Target, a phosphohistidine phosphatase from Hymenobacteraceae: MQRYLFICRHAETYDPYPLQPDFERELTPEGIRQANETGKWVREHYQKVDAILCSPARRASATAHIVANRLYFNHDHILYDPEIYNPKESQLLRSISQLPDSVKKVLLVSHNPALTQLLRNLVNKNLAYMEPGQVVAVSLQLEQWQDIYVTTGELAGSSLAQAL

Starting design, an 80-residue minibinder: DRKFFFSFMSPEELKKYARKALEYIEEMLRLGSVMGQEHFVSFAEALYEYMKERGLLSEEEEKRFEKALSKYYKILKKLT

Computed backbone of the complex, before any changes:
Amino acid sequence: MQRYLFICRHAETYDPYPLQPDFERELTPEGIRQANETGKWVREHYQKVDAILCSPARRASATAHIVANRLYFNHDHILYDPEIYNPKESQLLRSISQLPDSVKKVLLVSHNPALTQLLRNLVNKNLAYMEPGQVVAVSLQLEQWQDIYVTTGELAGSSLAQAL
Amino acid sequence: DRKFFFSFMSPEELKKYARKALEYIEEMLRLGSVMGQEHFVSFAEALYEYMKERGLLSEEEEKRFEKALSKYYKILKKLT
């Protein structure tokens, strides 16, 4: 069964001010623009997603909600997984593996460096470091999401094609 | 209408998400970092209510959730 994983790095975020909790760091105005462009790209090329899997950090949630607006995706259906807040690659894989098997197109909104590492390992290519707000489409032949651990994907596109 | 979405998840998947959500909220409260978390807490509360209605939580788990959510809203009210 063909499935799509849209790997999305949260958009540009302010540097922390002293004593600011990392959870609370906000998108910049440029970050808001980036997230809007990302949503437009996904809609233009893939039309919709069946799930959004998101880190609970403010910057990731804000990115996901902006993209959800562009996709007409119900914001109440966004899945939050604390394990993908500043994750290791293994935590990303675990979170993906637990998706309902009815999901064919999923947007994953999380953090570098783990996102870039996941992308590189899934498509077996030494791609460039993902940029803020960048989304990369990975095509997967999966019968179930649990098979993500043993599946190689194919690069299907990027919102920033020059950055690949 | 999150109940419909949760109905596609197994009890095991629901319990995993609930445990992760609760632990995240408890850590968030320990650090005093509640701003900008409204969407996530809303998700966690809906998950809690869905599981409670279906008897998927122990009495201890219910008490932990209730305590964490009550503390979150108390702190948020003071900040807003």
């Amino acid at each position: 069964m063909q499935r799509y994983l849209f790997i999305c790095r949260h958009a540009e975020t302010y540097d922390p001010y002293p004593l600011q909790p990392d959870f609370e760091r906000e998108l910049t105005p440029e970050g808001i623009r980036q997230a809007n462009e990302t949503g437009k790209w996904v809609r233009e090329h893939y039309q919709k997603v069946d799930a959004i899997l998101c880190s609970p950090a403010r910057r990731a949630s804000a990115t996901a909600h902006i993209v959800a607006n562009r996709l007409y995706f119900n914001h109440d259906h966004i899945l939050y997984d604390p394990e993908i807040y500043n994750p290791k690659e293994s935590q990303l894989l675990r979170s993906i593996s637990q998706l309902p098997d009815s999901v064919k197109k999923v947007l994953l909104v999380s953090h570098n460096p783990a996102l870039t590492q996941l992308l590189r390992n899934l498509v077996n290519k030494n791609l460039a470091y993902m940029e803020p707000g960048q989304v990369v489409a990975v095509s997967l032949q999966l019968e179930q999401w649990q098979d993500i651990y043993v599946t190689t994907g194919e690069l299907a596109g990027s919102s920033l094609a020059q950055a690949l | 209408d999150r109940k419909f979405f949760f109905s596609f998840m197994s009890p095991e998947e629901l319990k995993k998400y609930a445990r992760k959500a609760l632990e995240y909220i408890e850590e968030m409260l320990r650090l005093g970092s509640v701003m900008g978390q409204e969407h996530f807490v809303s998700f966690a509360e809906a998950l809690y209510e869905y599981m409670k209605e279906r008897g998927l939580l122990s009495e201890e788990e219910e008490k932990r959730f209730e305590k964490a959510l009550s503390k979150y809203y108390k702190i948020l009210k003071k900040l807003t």

The site centres on the target's Phe23, Pro56, Leu79, Tyr80, Pro82 and Tyr85, a largely nonpolar surface bordered by its acidic Glu24, Asp76, Asp81 and Glu83. The binder's second and third helices cover this surface, while its first helix lies by target Asp76 and His77. All structures and binding outcomes here are computed, and none is measured in the lab. Each variant mutates the working design, the best binder so far, and is judged against it.

## Variant 1

What is your verdict on F5L+Q37R: a help, a hindrance, or neither for binding the target?

Prediction: A hindrance. In the starting binder, Phe5 of the first helix rests against target His77, and Gln37, in the loop before the third helix, hydrogen-bonds to the backbone of target Pro56. The variant cannot be placed reliably, so its contacts cannot show which mutation is responsible. The starting design stays.

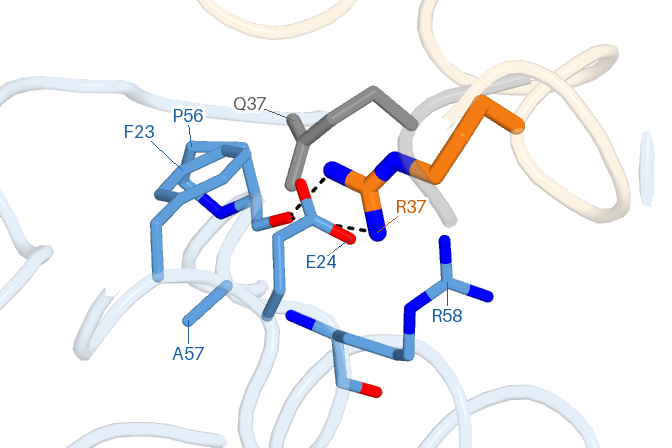
Q37R near target Phe23, Pro56 and Arg58, with the old side chain gray, the new one orange and target residues blue. In every panel, a dashed line is a polar contact in that particular model; a bond that most other predictions lack is treated as absent in the text.

## Variant 2

Does the D1S+F5L variant enhance binding to the target?

Prediction: Yes, it greatly enhances binding. At the binder's N-terminus, Asp1 only grazes target His77, whereas Ser1 hydrogen-bonds to it through its own backbone. Leu5 keeps the packing against target His77 and adds Leu79. Elsewhere, binder Tyr17 gains contact with target Leu79, and binder Met28 with target Phe23.

Removing a negative charge near target Asp76 may help, as may leucine's fit, but the two effects cannot be separated. Since F5L appears in both variants so far, Q37R is the likelier cause of the earlier loss. D1S+F5L is carried forward.

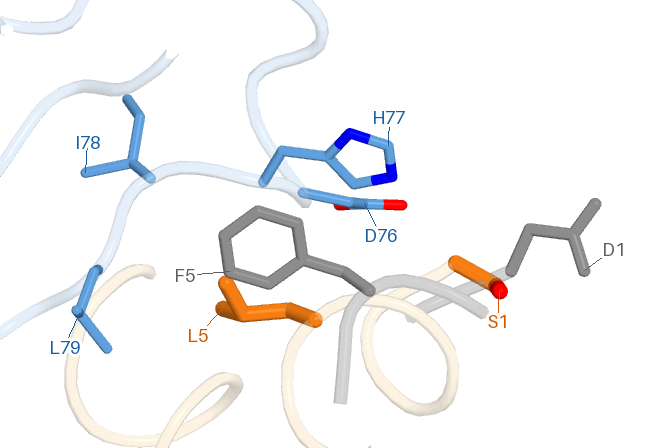
D1S+F5L beside target Asp76, His77 and Leu79.

## Variant 3

Is the interaction with the target likely to be reinforced by M9F+E62K?

Prediction: Yes, likely reinforced. Met9, in the loop after the binder's first helix, has no lasting contact, while Phe9 lies against target Leu79 and Pro100, and binder Leu5 gives up Leu79. A rigid ring plausibly suits this nonpolar patch better than flexible methionine. Position 62, in the fourth helix, makes no steady contact either way, though its charge reversal could contribute. Both mutations join the working design.

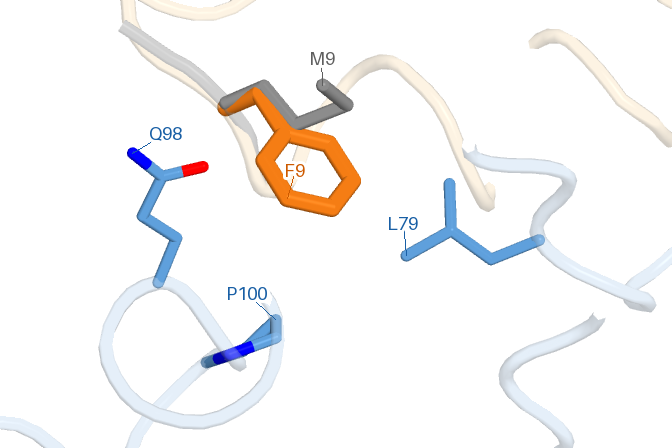
M9F beside target Leu79, Gln98 and Pro100.

## Variant 4

Would A21S+F40L be a gain or a loss for binding to the target?

Prediction: A large loss. Phe40, in the binder's third helix, spans target Pro56, Tyr80 and Pro82, but Leu40 reaches only the first two. In the second helix, Ser21 just brushes target Pro82, as Ala21 does. Aromatic rings pack well against prolines, so the missing ring is a reasonable suspect, although polar serine may also cost something.

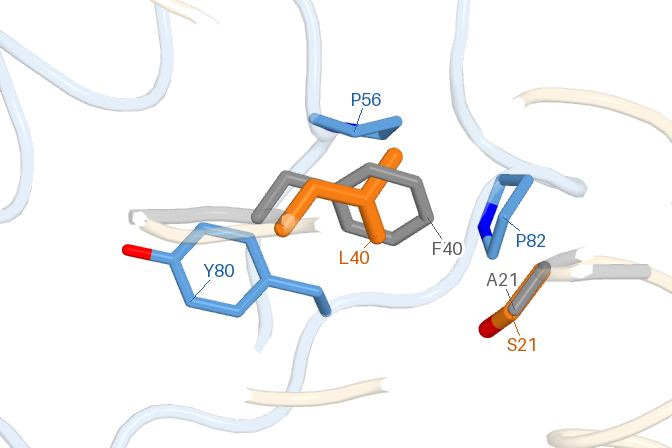
A21S+F40L with target Pro56, Tyr80 and Pro82.

## Variant 5

Is K20S+Y24K a help, a hindrance, or neither for binding?

Prediction: A major hindrance. In the binder's second helix, Lys20 forms salt bridges with target Asp81 and Glu83 and leans on Pro82, while binder Tyr24 nestles among target Phe23, Pro56, Pro82 and Tyr85. The variant has no trustworthy placement. Presumably serine cannot replace the charge pairing, and lysine cannot replace the ring's broad surface.

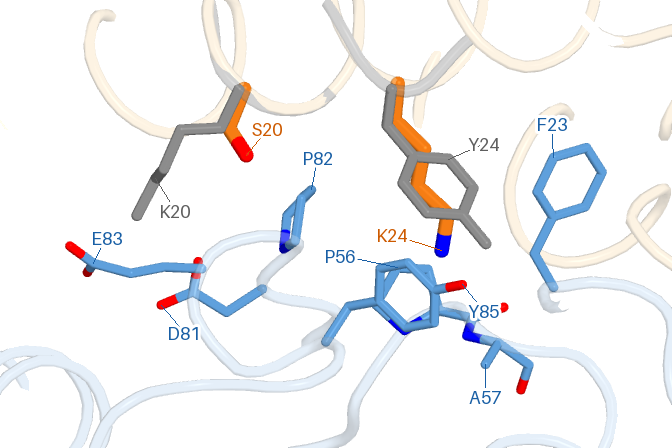
K20S+Y24K laid onto the working design's pose, with target Phe23, Asp81, Pro82 and Glu83.

## Variant 6

Does the F40L+F43Y variant enhance binding to the target?

Prediction: No, it sharply reduces binding. Binder Phe43 sits one helical turn from Phe40 and covers target Leu79 and Tyr80. With both changed, no dependable arrangement of the complex emerges. F40L now features in two large losses, which suggests that its ring matters, but the hydroxyl added at position 43 may also be hard to accommodate.

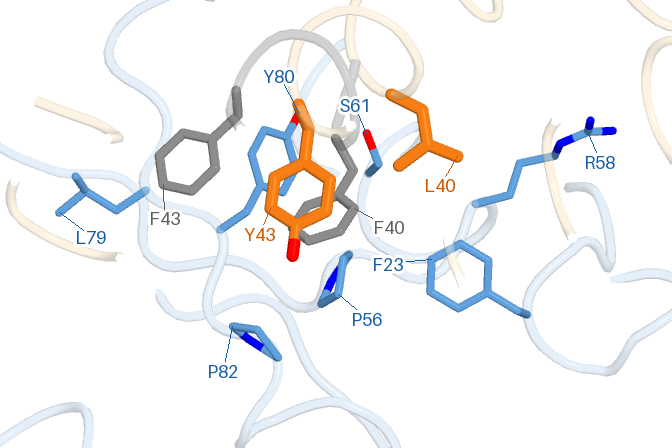
F40L+F43Y with target Pro56, Leu79, Tyr80 and Pro82.

## Variant 7

Is the interaction likely to be reinforced by K20Y+Y24I?

Prediction: No, likely badly undermined. The binder's placement is uncertain, so only the old contacts offer clues. Tyr20 has no positive charge for target Asp81 and Glu83, and Ile24, though nonpolar, has no flat face for target Pro56 and Pro82. Hydrophobic character alone seems insufficient for this pair of positions.

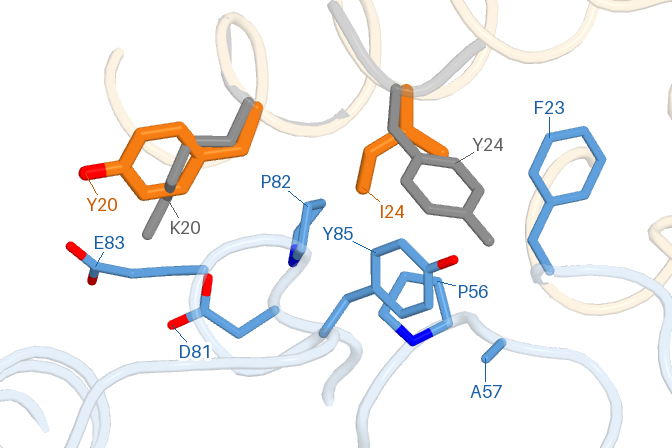
K20Y+Y24I laid onto the working design's pose, with target Pro56, Asp81, Pro82 and Glu83.

## Variant 8

Would Y24K+S58T be a gain or a loss for binding?

Prediction: A large loss. Binder Ser58 lies in a loop with no lasting target contact, and threonine is a mild replacement. Trading binder Tyr24 for a charged chain amid the target's rings is therefore the more probable cause. This remains an inference, since the variant has no reliable pose.

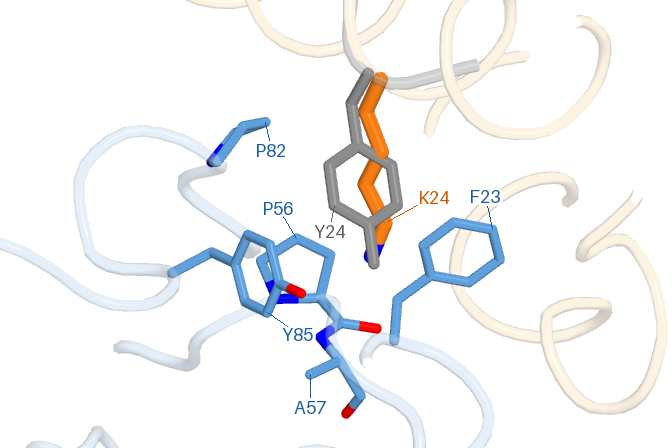
Y24K laid onto the working design's pose, with target Phe23, Pro56, Pro82 and Tyr85.

## Variant 9

What is your verdict on F4T+L5W: a help, a hindrance, or neither?

Prediction: A hindrance. In the binder's first helix, Phe4 skims target His77 and Leu5 packs against it. Thr4 makes no steady contact, and Trp5 lies instead against target Ala51, Leu79, Pro100 and Val103. Binder Gln37 also moves its hydrogen bond from the backbone of target Phe23, its partner in the working design, to that of Pro56. Tryptophan reaches more residues, but perhaps these do not make up for leaving target His77.

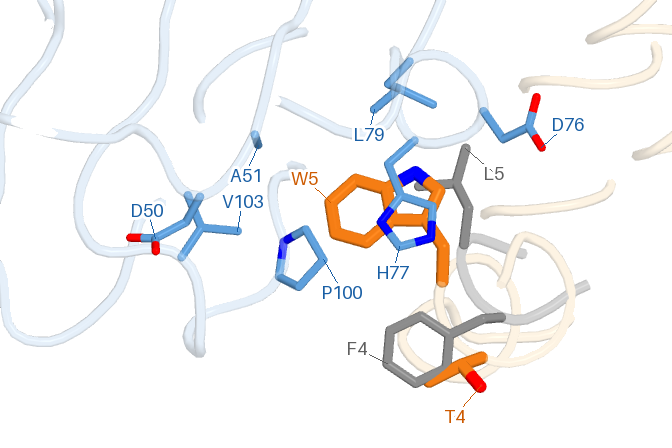
F4T+L5W with target Ala51, His77, Leu79, Pro100 and Val103.

## Variant 10

Does the R2I+F43E variant enhance binding to the target?

Prediction: No, it greatly reduces binding. The salt bridge from Arg2, in the binder's first helix, to target Asp76 disappears, as does the packing of binder Phe43 on target Leu79 and Tyr80. The binder adopts a different pose, with Ile2 grazing target Pro18 and Glu43 hydrogen-bonding to the backbone of target Leu19. Both mutations make the binder more negative, which probably suits this acid-rimmed site poorly.

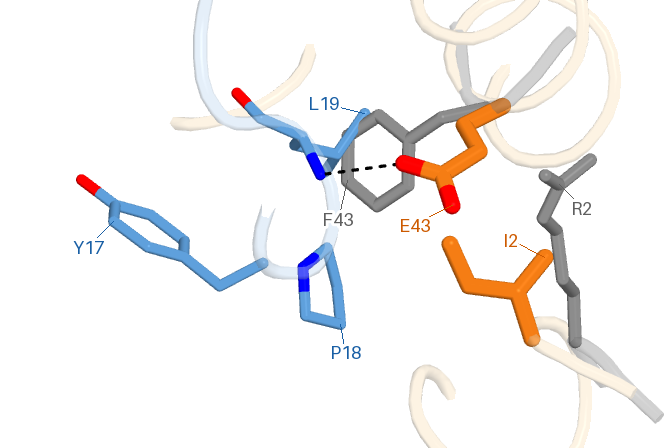
R2I+F43E near target Pro18 and Leu19, with the old binder laid onto the new pose.

## Variant 11

Is the interaction likely to be reinforced by S1A+A21L?

Prediction: No, likely severely undermined. Binder Ala1 lacks the backbone hydrogen bond that Ser1 makes to target His77. Leu21 packs against target Pro82 more fully than alanine, while binder Tyr17 leaves target Leu79 for a hydrogen bond to the backbone of Tyr80. The lost terminal bond or crowding at position 21 could be responsible, and the contacts do not settle which.

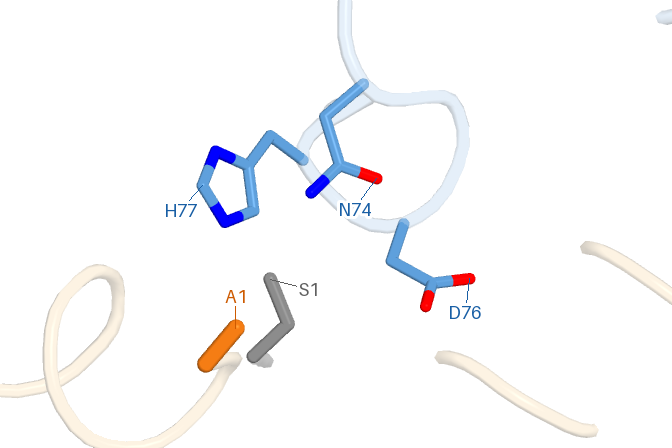
S1A beside target Asn74, Asp76 and His77.

## Variant 12

Would Y17E+M28F be a gain or a loss for binding?

Prediction: A large loss. Both positions lie in the binder's second helix. Tyr17 rests on target Leu79 and Asp81, whereas Glu17 loses that packing and puts a negative charge close to Asp81. Phe28 meets target Phe23 just as methionine does, so repulsion and lost packing at position 17 offer the likelier explanation.

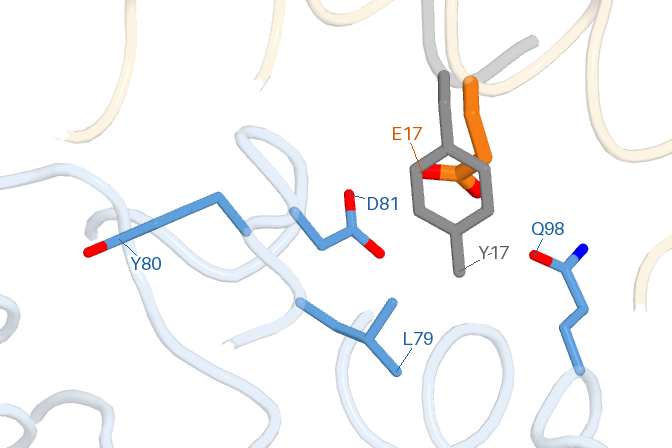
Y17E beside target Leu79, Tyr80 and Asp81.

## Variant 13

Is G36V+Q37Y a help, a hindrance, or neither for binding?

Prediction: A major hindrance. Binder Gly36 lightly touches target Arg58, and Val36 instead brushes target Phe23. Tyr37 packs against target Phe23 and Arg58 but loses glutamine's hydrogen bond to the Phe23 backbone. The pose shifts, taking binder Met28 and Leu31 off target Phe23 and binder Ser33 off target Pro21. This loop may need glycine's flexibility, glutamine's slim polar side chain, or both.

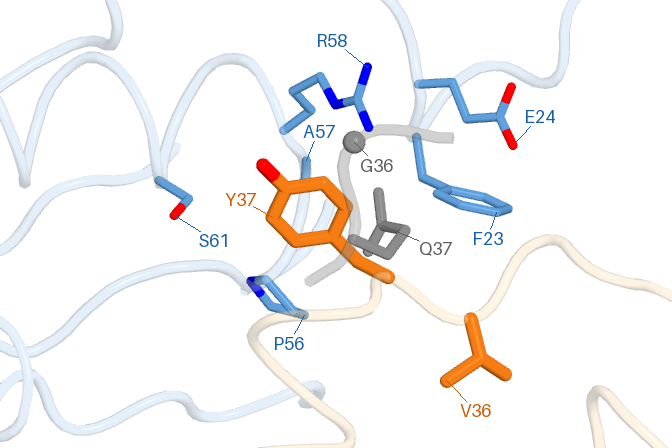
G36V+Q37Y with target Phe23, Pro56 and Arg58.

## Variant 14

Does the F8L+P11D variant enhance binding to the target?

Prediction: Yes, it enhances binding. Leu8, in the binder's first helix, keeps phenylalanine's contact with target Pro100, and position 11, at the start of the second helix, has no steady contact before or after. Farther away, binder Met35 gains packing on target Glu24, and binder Gln37 switches its hydrogen bond from the backbone of target Phe23 to that of Pro56.

The local contacts do not explain the gain, which may reflect a small adjustment in how the binder sits. Both mutations are carried forward.

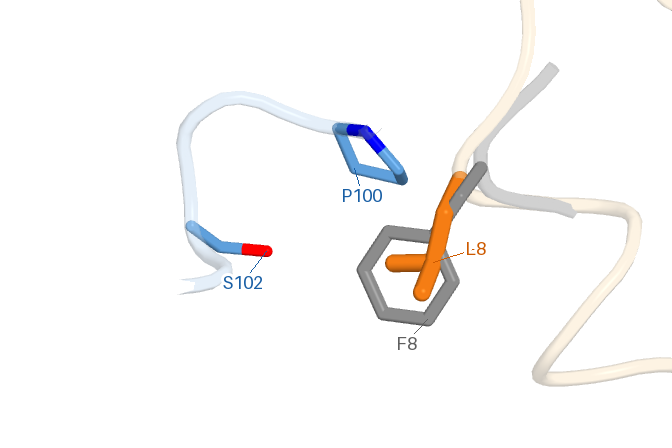
F8L beside target Pro100 and Ser102.

## Variant 15

Is the interaction likely to be reinforced by A21Q+V34A?

Prediction: No, likely undermined. Binder Gln21 packs on target Pro82 and hydrogen-bonds to the backbone of Tyr80. In the binder's loop, Ala34 grazes target Glu24, where valine has no steady contact. However, binder Tyr17 loses its packing on target Leu79, and binder Gln37 on target Phe23. As with leucine, a larger residue at position 21 may gain contacts at its neighbours' expense.

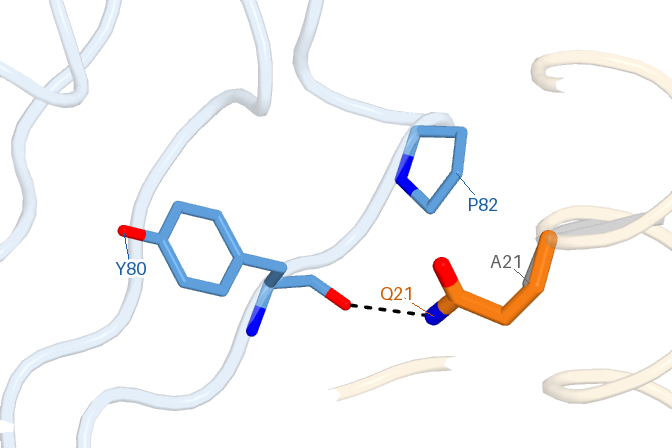
A21Q beside target Tyr80 and Pro82.

## Variant 16

Would L31W+F43L be a gain or a loss for binding?

Prediction: A large loss. Trp31, in the binder's second helix, keeps leucine's contact with target Phe23 and adds Pro21. Leu43 holds target Tyr80 but not Leu79. Binder Tyr17 also loses target Leu79, and binder Lys20 loses its salt bridge to target Asp81. Either the smaller residue at 43 or the bulkier one at 31 could unsettle these central contacts.

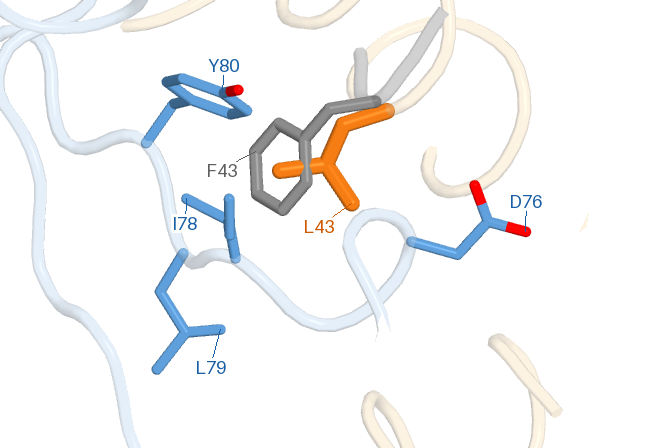
F43L beside target Leu79 and Tyr80.

## The resulting design

The best design overall carries D1S+F5L+F8L+M9F+P11D+E62K. It is predicted to bind far better than the start, and its interface is modelled with confidence.

Final sequence: SRKFLFSLFSDEELKKYARKALEYIEEMLRLGSVMGQEHFVSFAEALYEYMKERGLLSEEEKKRFEKALSKYYKILKKLT

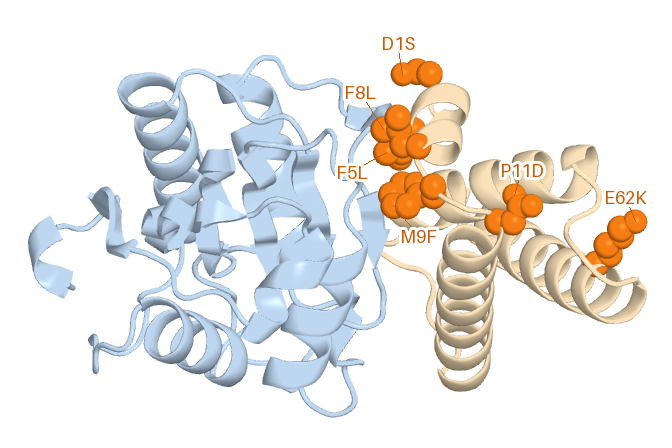
The final complex, with the target pale blue, the binder pale orange and side chains that differ from the start as orange spheres.

## What this target wants

The predictions favor an aromatic centre on the binder: Tyr24 and Phe40 against target Pro56 and Pro82, Phe43 on target Leu79 and Tyr80, and Tyr17 on target Leu79 and Asp81. Around it they favor positive charges, with binder Lys20 facing target Asp81 and Glu83 and binder Arg2 facing target Asp76. The binder's nonpolar Met28 and Leu31 cover target Phe23, and its Gln37, next to flexible Gly36, hydrogen-bonds to the target's backbone.

Every predicted gain includes a change near the binder's N-terminus, where the favored set is Ser1 and Leu5 at target His77, with nonpolar Leu8 and Phe9 at target Pro100. Because the mutations come in pairs, each single preference is an inference. With that caution, the predictions argue against replacing the central rings or the positive charges, putting acids at binder positions 17 or 43, enlarging Ala21, or adding bulk at positions 36 and 37, even when the new side chain touches more of the target.